Designing a minibinder against a RimI-like acetylase

The target is a ribosomal protein S18 acetylase RimI-like enzyme from Pseudomonadota, and the sequence used here may be one domain of it.

Target sequence: MSDISISAMRPSETVRFGEIWIPWLRDSMGRAPEQEDLRIMASPLTYYREQGGEVFVARLKNEVVGVVAVKSIGGGNYEFAKLVVHEVARGLGIGRLLVQRCLIFVSECAGKALYLQSFYALDTAIQLYKRMGFVQVDAPDGMHVLARTEIVMKAQRNTSSAMNFSKYSSE

The binder is a helical protein of 72 residues.

Starting sequence: NKESEKEKRIMEMYSEFFDEQYEKAKKKKGKDPKNRELLKLLEKYEKQKEKGMTVEELLKFAAPFFDILEQQ

Computed backbone of the complex, before any changes:
């Protein structure tokens, strides 16, 4: 359906953020929530905005069905994490739209690049990132590399100072 | 009733965490002004939980708790 919207999370959507992210962490990643996860879930907007970032959500008919967070890691570099699309909304390209919104955010902030860190068991996500133009790189200064990380990827901000909206809007 | 189950999971995770924090704070007692503040919040949380607490109310309580917990 064409009723998908992507925009900044509202404070009223904090519970819904947790409802999407925490079960994915437990059921798909096989790990229990830690203290930092509980802190993030309690106030995700404050957590990310204090780090020069933002939380974006995808809404389908006004219901939040996807989330992503982005933060500054210094030197004009940004990192996104917490990319989850609810299973009822998979196959609609929402993951791509959320990552694209993070790229737009980096451009809006006059940033240089957007990074992610992942591991090879998440092959479907890694293939999406490759199709979007992310390439494997060494972790940049300022990124806190997690113990389970096997791959770091980077996309450069478009040199025209804005995202190429023709790819995004022409589809 | 998937939404009720998700909310129950969130409540349970926070309850387990706050119970652990309460035990830690009681062991430290009044040696640390930060710990005294955490104890006050945890006592307030316990009273509110007895009256009934939504997940939204829980998260609003949790945010300032973490702000204090992570101060230097």
């Amino acid at each position: 359906m064409s009723d998908i919207s992507i925009s900044a999370m509202r404070p009223s959507e904090t519970v819904r953020f947790g409802e999407i992210w925490i079960p994915w962490l437990r059921d798909s990643m096989g790990r229990a929530p830690e203290q930092e996860d509980l802190r993030i879930m309690a106030s995700p907007l404050t957590y990310y905005r204090e780090q020069g970032g933002e939380v974006f959500v995808a809404r389908l008919k006004n219901e939040v069905v996807g989330v992503v967070a982005v933060k500054s890691i210094g030197g004009g570099n940004y990192e996104f994490a917490k990319l989850v699309v609810h299973e009822v909304a998979r196959g609609l390209g929402i993951g791509r739209l959320l990552v694209q919104r993070c790229l737009i955010f980096v451009s809006e902030c006059a940033g240089k690049a957007l990074y992610l860190q992942s591991f090879y068991a998440l092959d479907t996500a890694i293939q999406l990132y490759k199709r979007m133009g992310f390439v494997q790189v060494d972790a940049p200064d300022g990124m806190h590399v997690l113990a389970r990380t096997e791959i770091v990827m980077k996309a450069q901000r478009n040199t025209s100072s804005a995202m190429n909206f023709s790819k995004y809007s022409s589809e | 009733n998937k939404e009720s189950e998700k909310e129950k999971r969130i409540m349970e995770m926070y309850s387990e965490f706050f119970d652990e924090q309460y035990e830690k704070a009681k062991k430290k007692k009044g040696k640390d002004p930060k710990n005294r503040e955490l104890l006050k919040l945890l006592e307030k949380y316990e009273k509110q939980k007895e009256k009934g607490m939504t997940v939204e109310e829980l998260l609003k309580f949790a945010a300032p708790f973490f702000d204090i917990l992570e101060q230097q």

The site on the target is mostly helical. It offers nonpolar surface at V15, I22, P33, L38, M41 and A42, among the charged side chains of R16, E19, R26 and R39. The binder meets it with helices 1 and 3. None of these binders has been made or assayed, so all structures and outcomes are computed predictions. Each trial mutates the current lead, the best design so far, and is judged against it.

Trial 1. The mutations are R9E and S15T, both in helix 1. Binder R9 only grazes target P23 and R26, and S15 has no steady contact. Predicted binding goes up, and the variant becomes the current lead. The new E9 forms a salt bridge with target R26, while T15 stays out of the interface. Placing a negative charge beside that arginine is the likely benefit, although the two mutations are not tested separately.

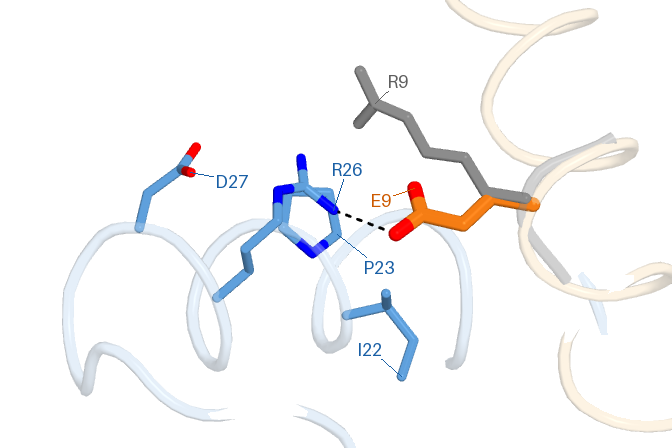
R9E near target I22, P23, R26 and D27, with the old side chain in gray, the new one in orange and target residues in blue. Throughout, dashed lines are the polar contacts of just the one model drawn; the discussion ignores those that don't recur across predictions.

Trial 2. K6F and E9R alter helix 1, where K6 rests on target E19 and P23, close to the like charge of R26, and E9 pairs with R26. Following these mutations, the binder is predicted to bind far more weakly, and both are dropped. No reliable bound arrangement emerges. Losing the salt bridge probably hurts, and the bulky phenylalanine may add to the cost.

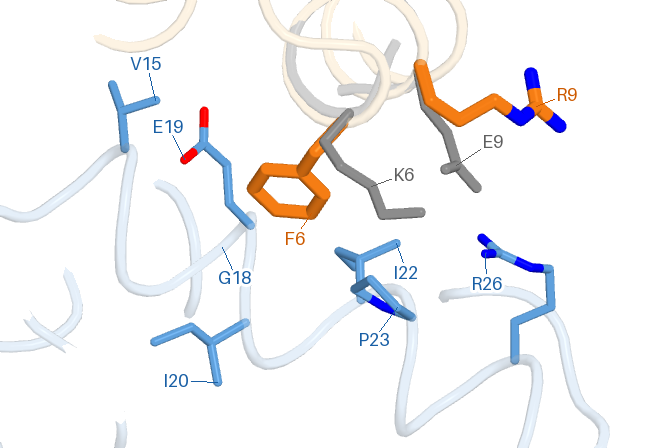
K6F and E9R laid onto the earlier design's pose, near target E19, I22, P23 and R26.

Trial 3. L59T replaces a helix 3 leucine that lies against target V15. Taken alone, this variant is expected to bind less tightly than the current lead, so leucine stays. The threonine touches target A42 instead. Shorter and more polar, it probably covers this nonpolar patch less well.

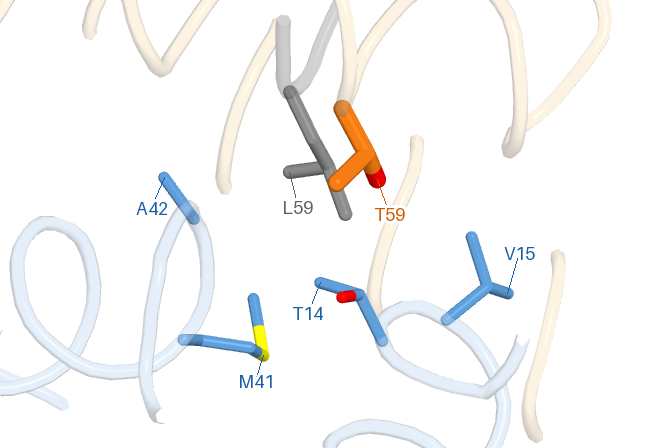
L59T beside target T14, V15, M41 and A42.

Trial 4. E7Y and F17H change two helix 1 residues: E7 sits near the like charge of target E19, and F17 leans on target Q35 and L38. With both in place, the modelled binder falls far short of the current lead, and neither is kept. Its position on the target is uncertain. Histidine may be too polar a partner for L38, but its effect cannot be separated from that of the tyrosine.

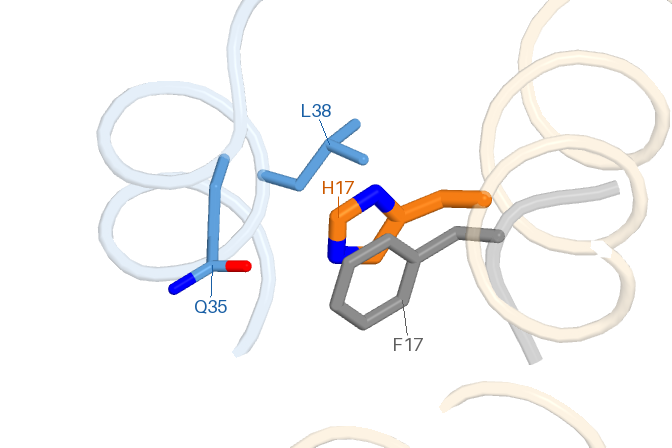
F17H beside target Q35 and L38.

Trial 5. M13Y replaces a helix 1 methionine that contacts target I22 and P33. Computed binding goes up, and the mutation joins the current lead. The tyrosine keeps both contacts and also reaches target A32. Its broad, rigid ring probably covers this nonpolar surface more fully than the flexible methionine does.

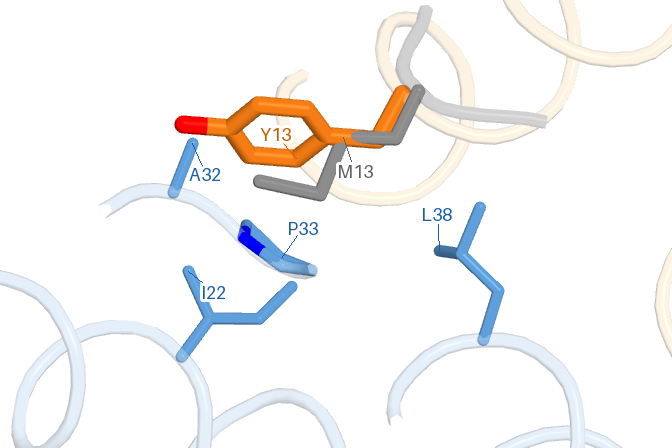
M13Y among target I22, A32, P33 and L38.

Trial 6. Y13H in helix 1 is combined with L59Q, A63G and F66Y in helix 3. Binder Y13 covers target I22, A32 and P33; L59 now meets T14, V15 and A42; A63 brushes A42 and S43; and F66 lies on L38 and R39. Following these mutations, predicted binding is much weaker, and the current lead stands. The variant cannot be placed with confidence. Three packing residues become more polar, and glycine tends to destabilize helices, so several causes are plausible.

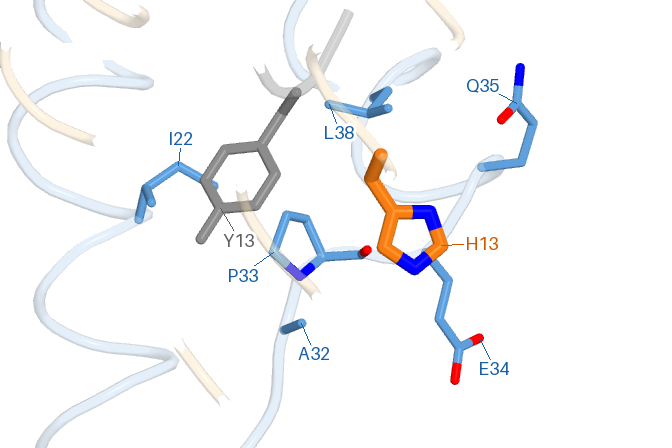
Y13H near target I22, A32, P33 and L38.

Trial 7. This trial makes E3D and F17M in helix 1, with L59Q and A63R in helix 3. Binder E3 is near the like charge of target E19, F17 contacts Q35 and L38, L59 covers T14, V15 and A42, and A63 skims A42 and S43. The variant is expected to bind far less tightly than the current lead and is set aside. There are no dependable new contacts to inspect. Lost nonpolar packing or crowding by the large arginine could be responsible.

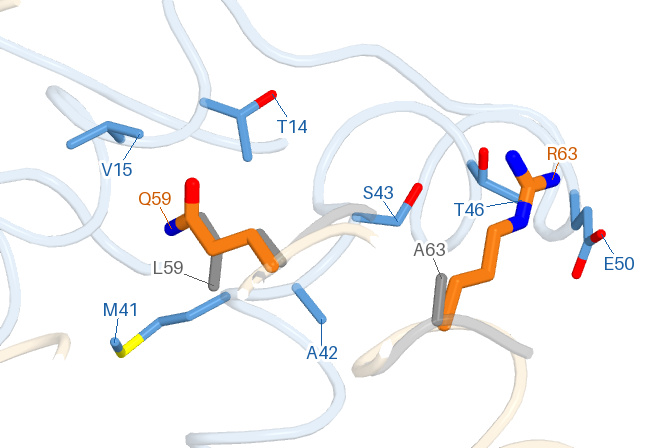
L59Q and A63R laid onto the earlier design's pose, near target T14, V15, M41, A42 and S43.

Trial 8. L59E and F66H both fall in helix 3, where L59 rests on target T14, V15 and A42, and F66 on target L38 and R39. With these in place, the binder is predicted to underperform the current lead by a wide margin, and both are discarded. The complex is poorly defined. Burying a carboxylate against nonpolar residues is usually costly, and histidine offers less hydrophobic surface than phenylalanine, so either may contribute.

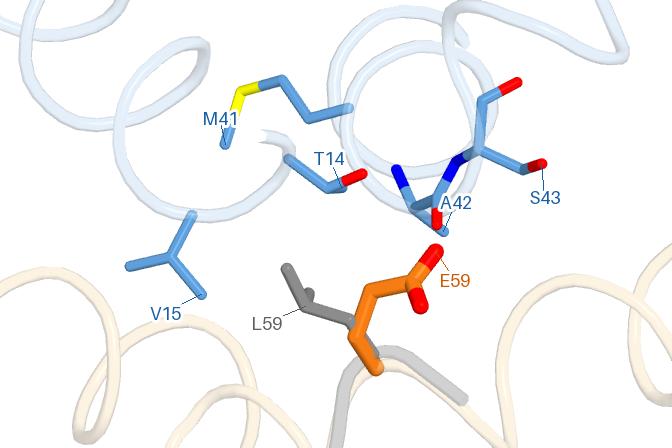
L59E laid onto the earlier design's pose, near target T14, V15, M41 and A42.

Trial 9. E3Q and Y14H in helix 1 accompany L59K and E70I in helix 3. Binder E3 is near target E19, and L59 covers target T14, V15 and A42. Binder Y14 hydrogen bonds to the target backbone at L38 and A42 and presses against L38 and M41. Binder E70 hydrogen bonds to target Q35 and touches R39, near the like charge of E36. Predicted binding goes down sharply, and the current lead is unchanged. No trustworthy placement results. Histidine may be too short to keep the backbone hydrogen bonds, and lysine brings charge to a nonpolar patch, but no single cause is isolated.

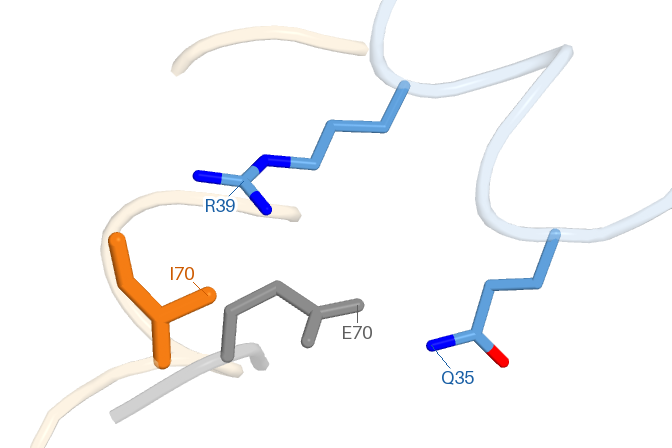
E70I laid onto the earlier design's pose, beside target Q35 and R39.

Trial 10. E7R reverses the charge of the helix 1 glutamate that sits close to target E19. Following this mutation, the binder is predicted to bind more strongly and becomes the current lead. R7 forms a salt bridge with E19 and lies against target V15, which binder E56 now touches too. The gain probably comes from turning a repulsion into an attraction.

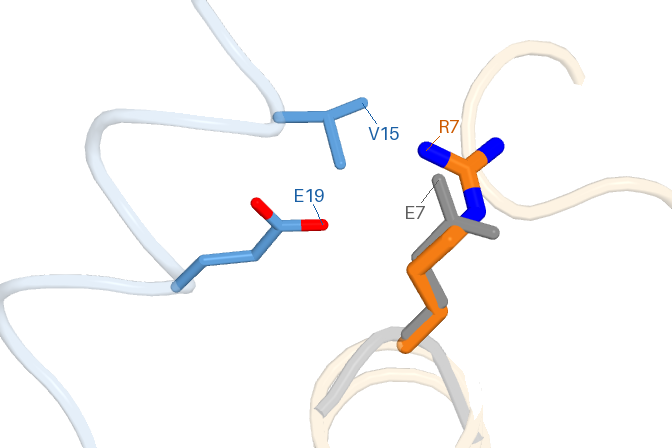
E7R beside target V15 and E19.

Trial 11. E3R changes a glutamate near the start of helix 1, which in the current lead pairs with target R16 but lies close to target E19. Taken alone, this variant is expected to bind about as tightly as the current lead, and it is not adopted. R3 rests against R16 and E19 and forms salt bridges with target E19 and E63. It also trades attraction to R16 for repulsion, so the gains and losses may cancel.

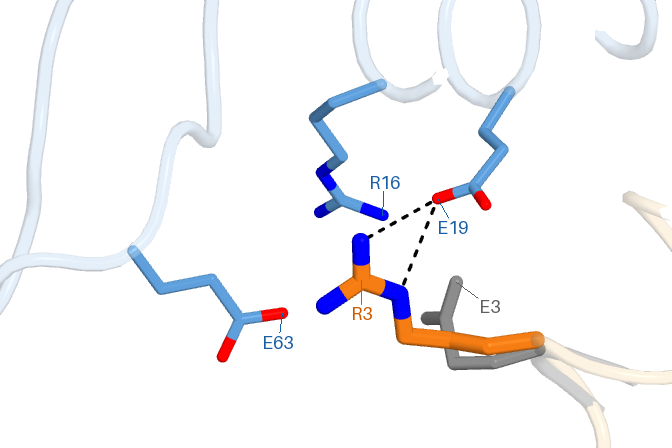
E3R among target R16, E19 and E63.

Trial 12. E3R, K6V and M11A in helix 1 are combined with E70D in helix 3. Binder E3 pairs with target R16, near E19. Binder K6 touches target E19 and P23 and hydrogen bonds to H86, near the like charge of R16. Binder M11 has no lasting contact, and E70 touches target R39, near the like charge of E36. With all four in place, the modelled binder appears to outbind the current lead and replaces it. R3 again bridges to target E19 and E63, V6 keeps the packing on E19 and P23, A11 stays clear of the target, and D70 forms a salt bridge with R39. Binder I10 gains target I22 and F66 gains Q35, while R7 loses V15. Since E3R alone makes little difference, the gain probably depends on its companions, perhaps through removing a positive charge near R16 or pairing better with R39.

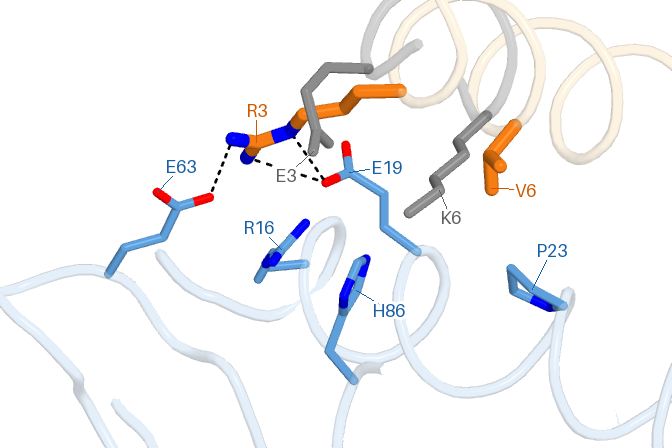
E3R and K6V near target R16, E19, P23, E63 and H86.

Trial 13. P33K in the binder's helix 2 and L58A in its helix 3 replace residues with no steady hold on the target. Predicted binding stays about level, and neither is carried forward. Neither new side chain engages the target, which probably explains the result. Binder R3 stops packing against target R16, at no evident cost.

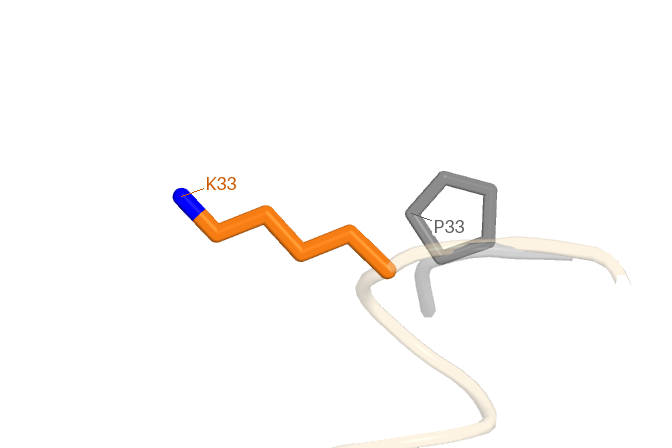
The binder mutation P33K, with no target residue close enough to be drawn.

Trial 14. K2Y, R3K and Y13V in helix 1 come with A62V in helix 3. Binder K2 and A62 only graze target E87 and A42, respectively. Binder R3 lies against target R16 and bridges to E19 and E63, and Y13 covers target I22, A32 and P33. Following these mutations, computed binding is far weaker, and all are dropped. Y2 meets target H86 and V62 meets A42, but K3 loses both salt bridges and scarcely reaches E19. V13 touches target P33 and L38, giving up I22 and A32, and binder F66 loses L38. The shorter side chains at positions 3 and 13 plausibly cost more than the new contacts return.

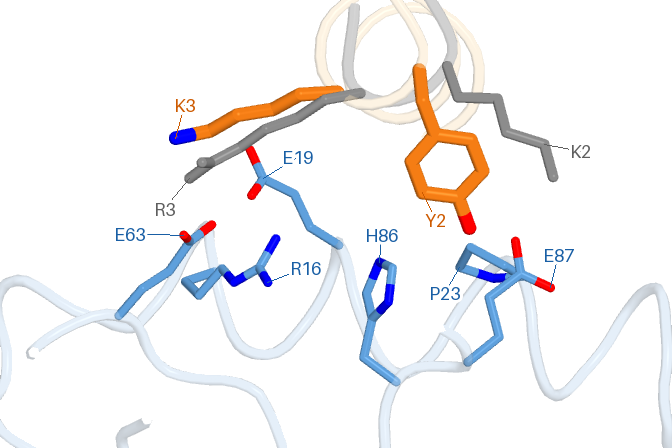
R3K and K2Y near target R16, E19, E63, H86 and E87.

Trial 15. E46K reverses a charge in helix 2, at a position with no persistent target contact. With it in place, the binder is predicted to roughly match the current lead, which is retained. The lysine also makes no steady contact, so its charge probably matters little to the interface.

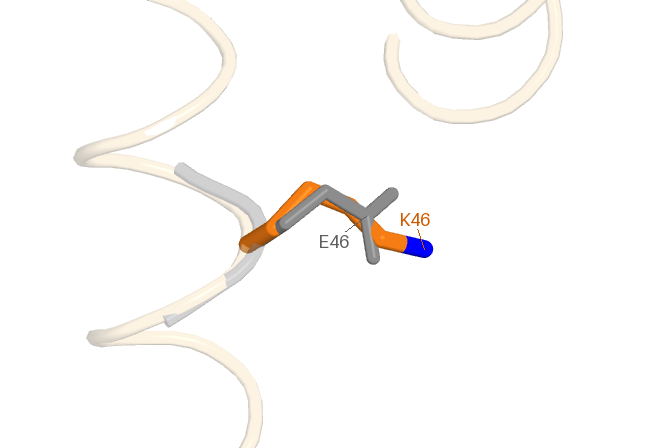
The binder mutation E46K, with no target residue close enough to be drawn.

The best design overall is that of trial 12. It carries E3R, K6V, E7R, R9E, M11A, M13Y, S15T and E70D, has a confidently modelled interface, and is predicted to bind far better than the starting design.

Final sequence: NKRSEVRKEIAEYYTEFFDEQYEKAKKKKGKDPKNRELLKLLEKYEKQKEKGMTVEELLKFAAPFFDILDQQ

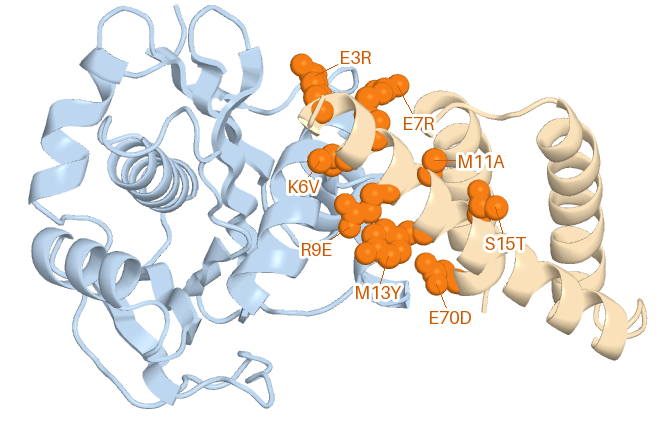
The whole final complex, with the target in pale blue, the binder in pale orange and the side chains that differ from the start as orange spheres.

Against this target, the predictions favor a nonpolar and aromatic center bordered by complementary charges. In helix 1, I10 covers target G18, E19, I22 and M41, Y13 spans I22, A32 and P33, Y14 hydrogen bonds to the backbone of L38 and A42, and F17 meets Q35 and L38. In helix 3, V55 and E56 touch target V15, L59 rests on A42, and F66 lies across Q35, L38 and R39. Single mutations support tyrosine over methionine at position 13 and leucine over threonine at 59. The case for Y14, F17 and F66 rests on contacts and combined mutations, and that for I10 on contacts alone.

Around this center, the predictions favor arginine at binder position 7, facing target E19. With less direct support, they favor glutamate at 9 for target R26, aspartate at 70 for target R39, and a small nonpolar valine at 6. Position 3 lies between opposite target charges and accepts glutamate or arginine about equally. The changes to avoid are those that shrink the central packing residues or make them polar or charged, and the mutations tried wholly outside the interface bring no predicted gain.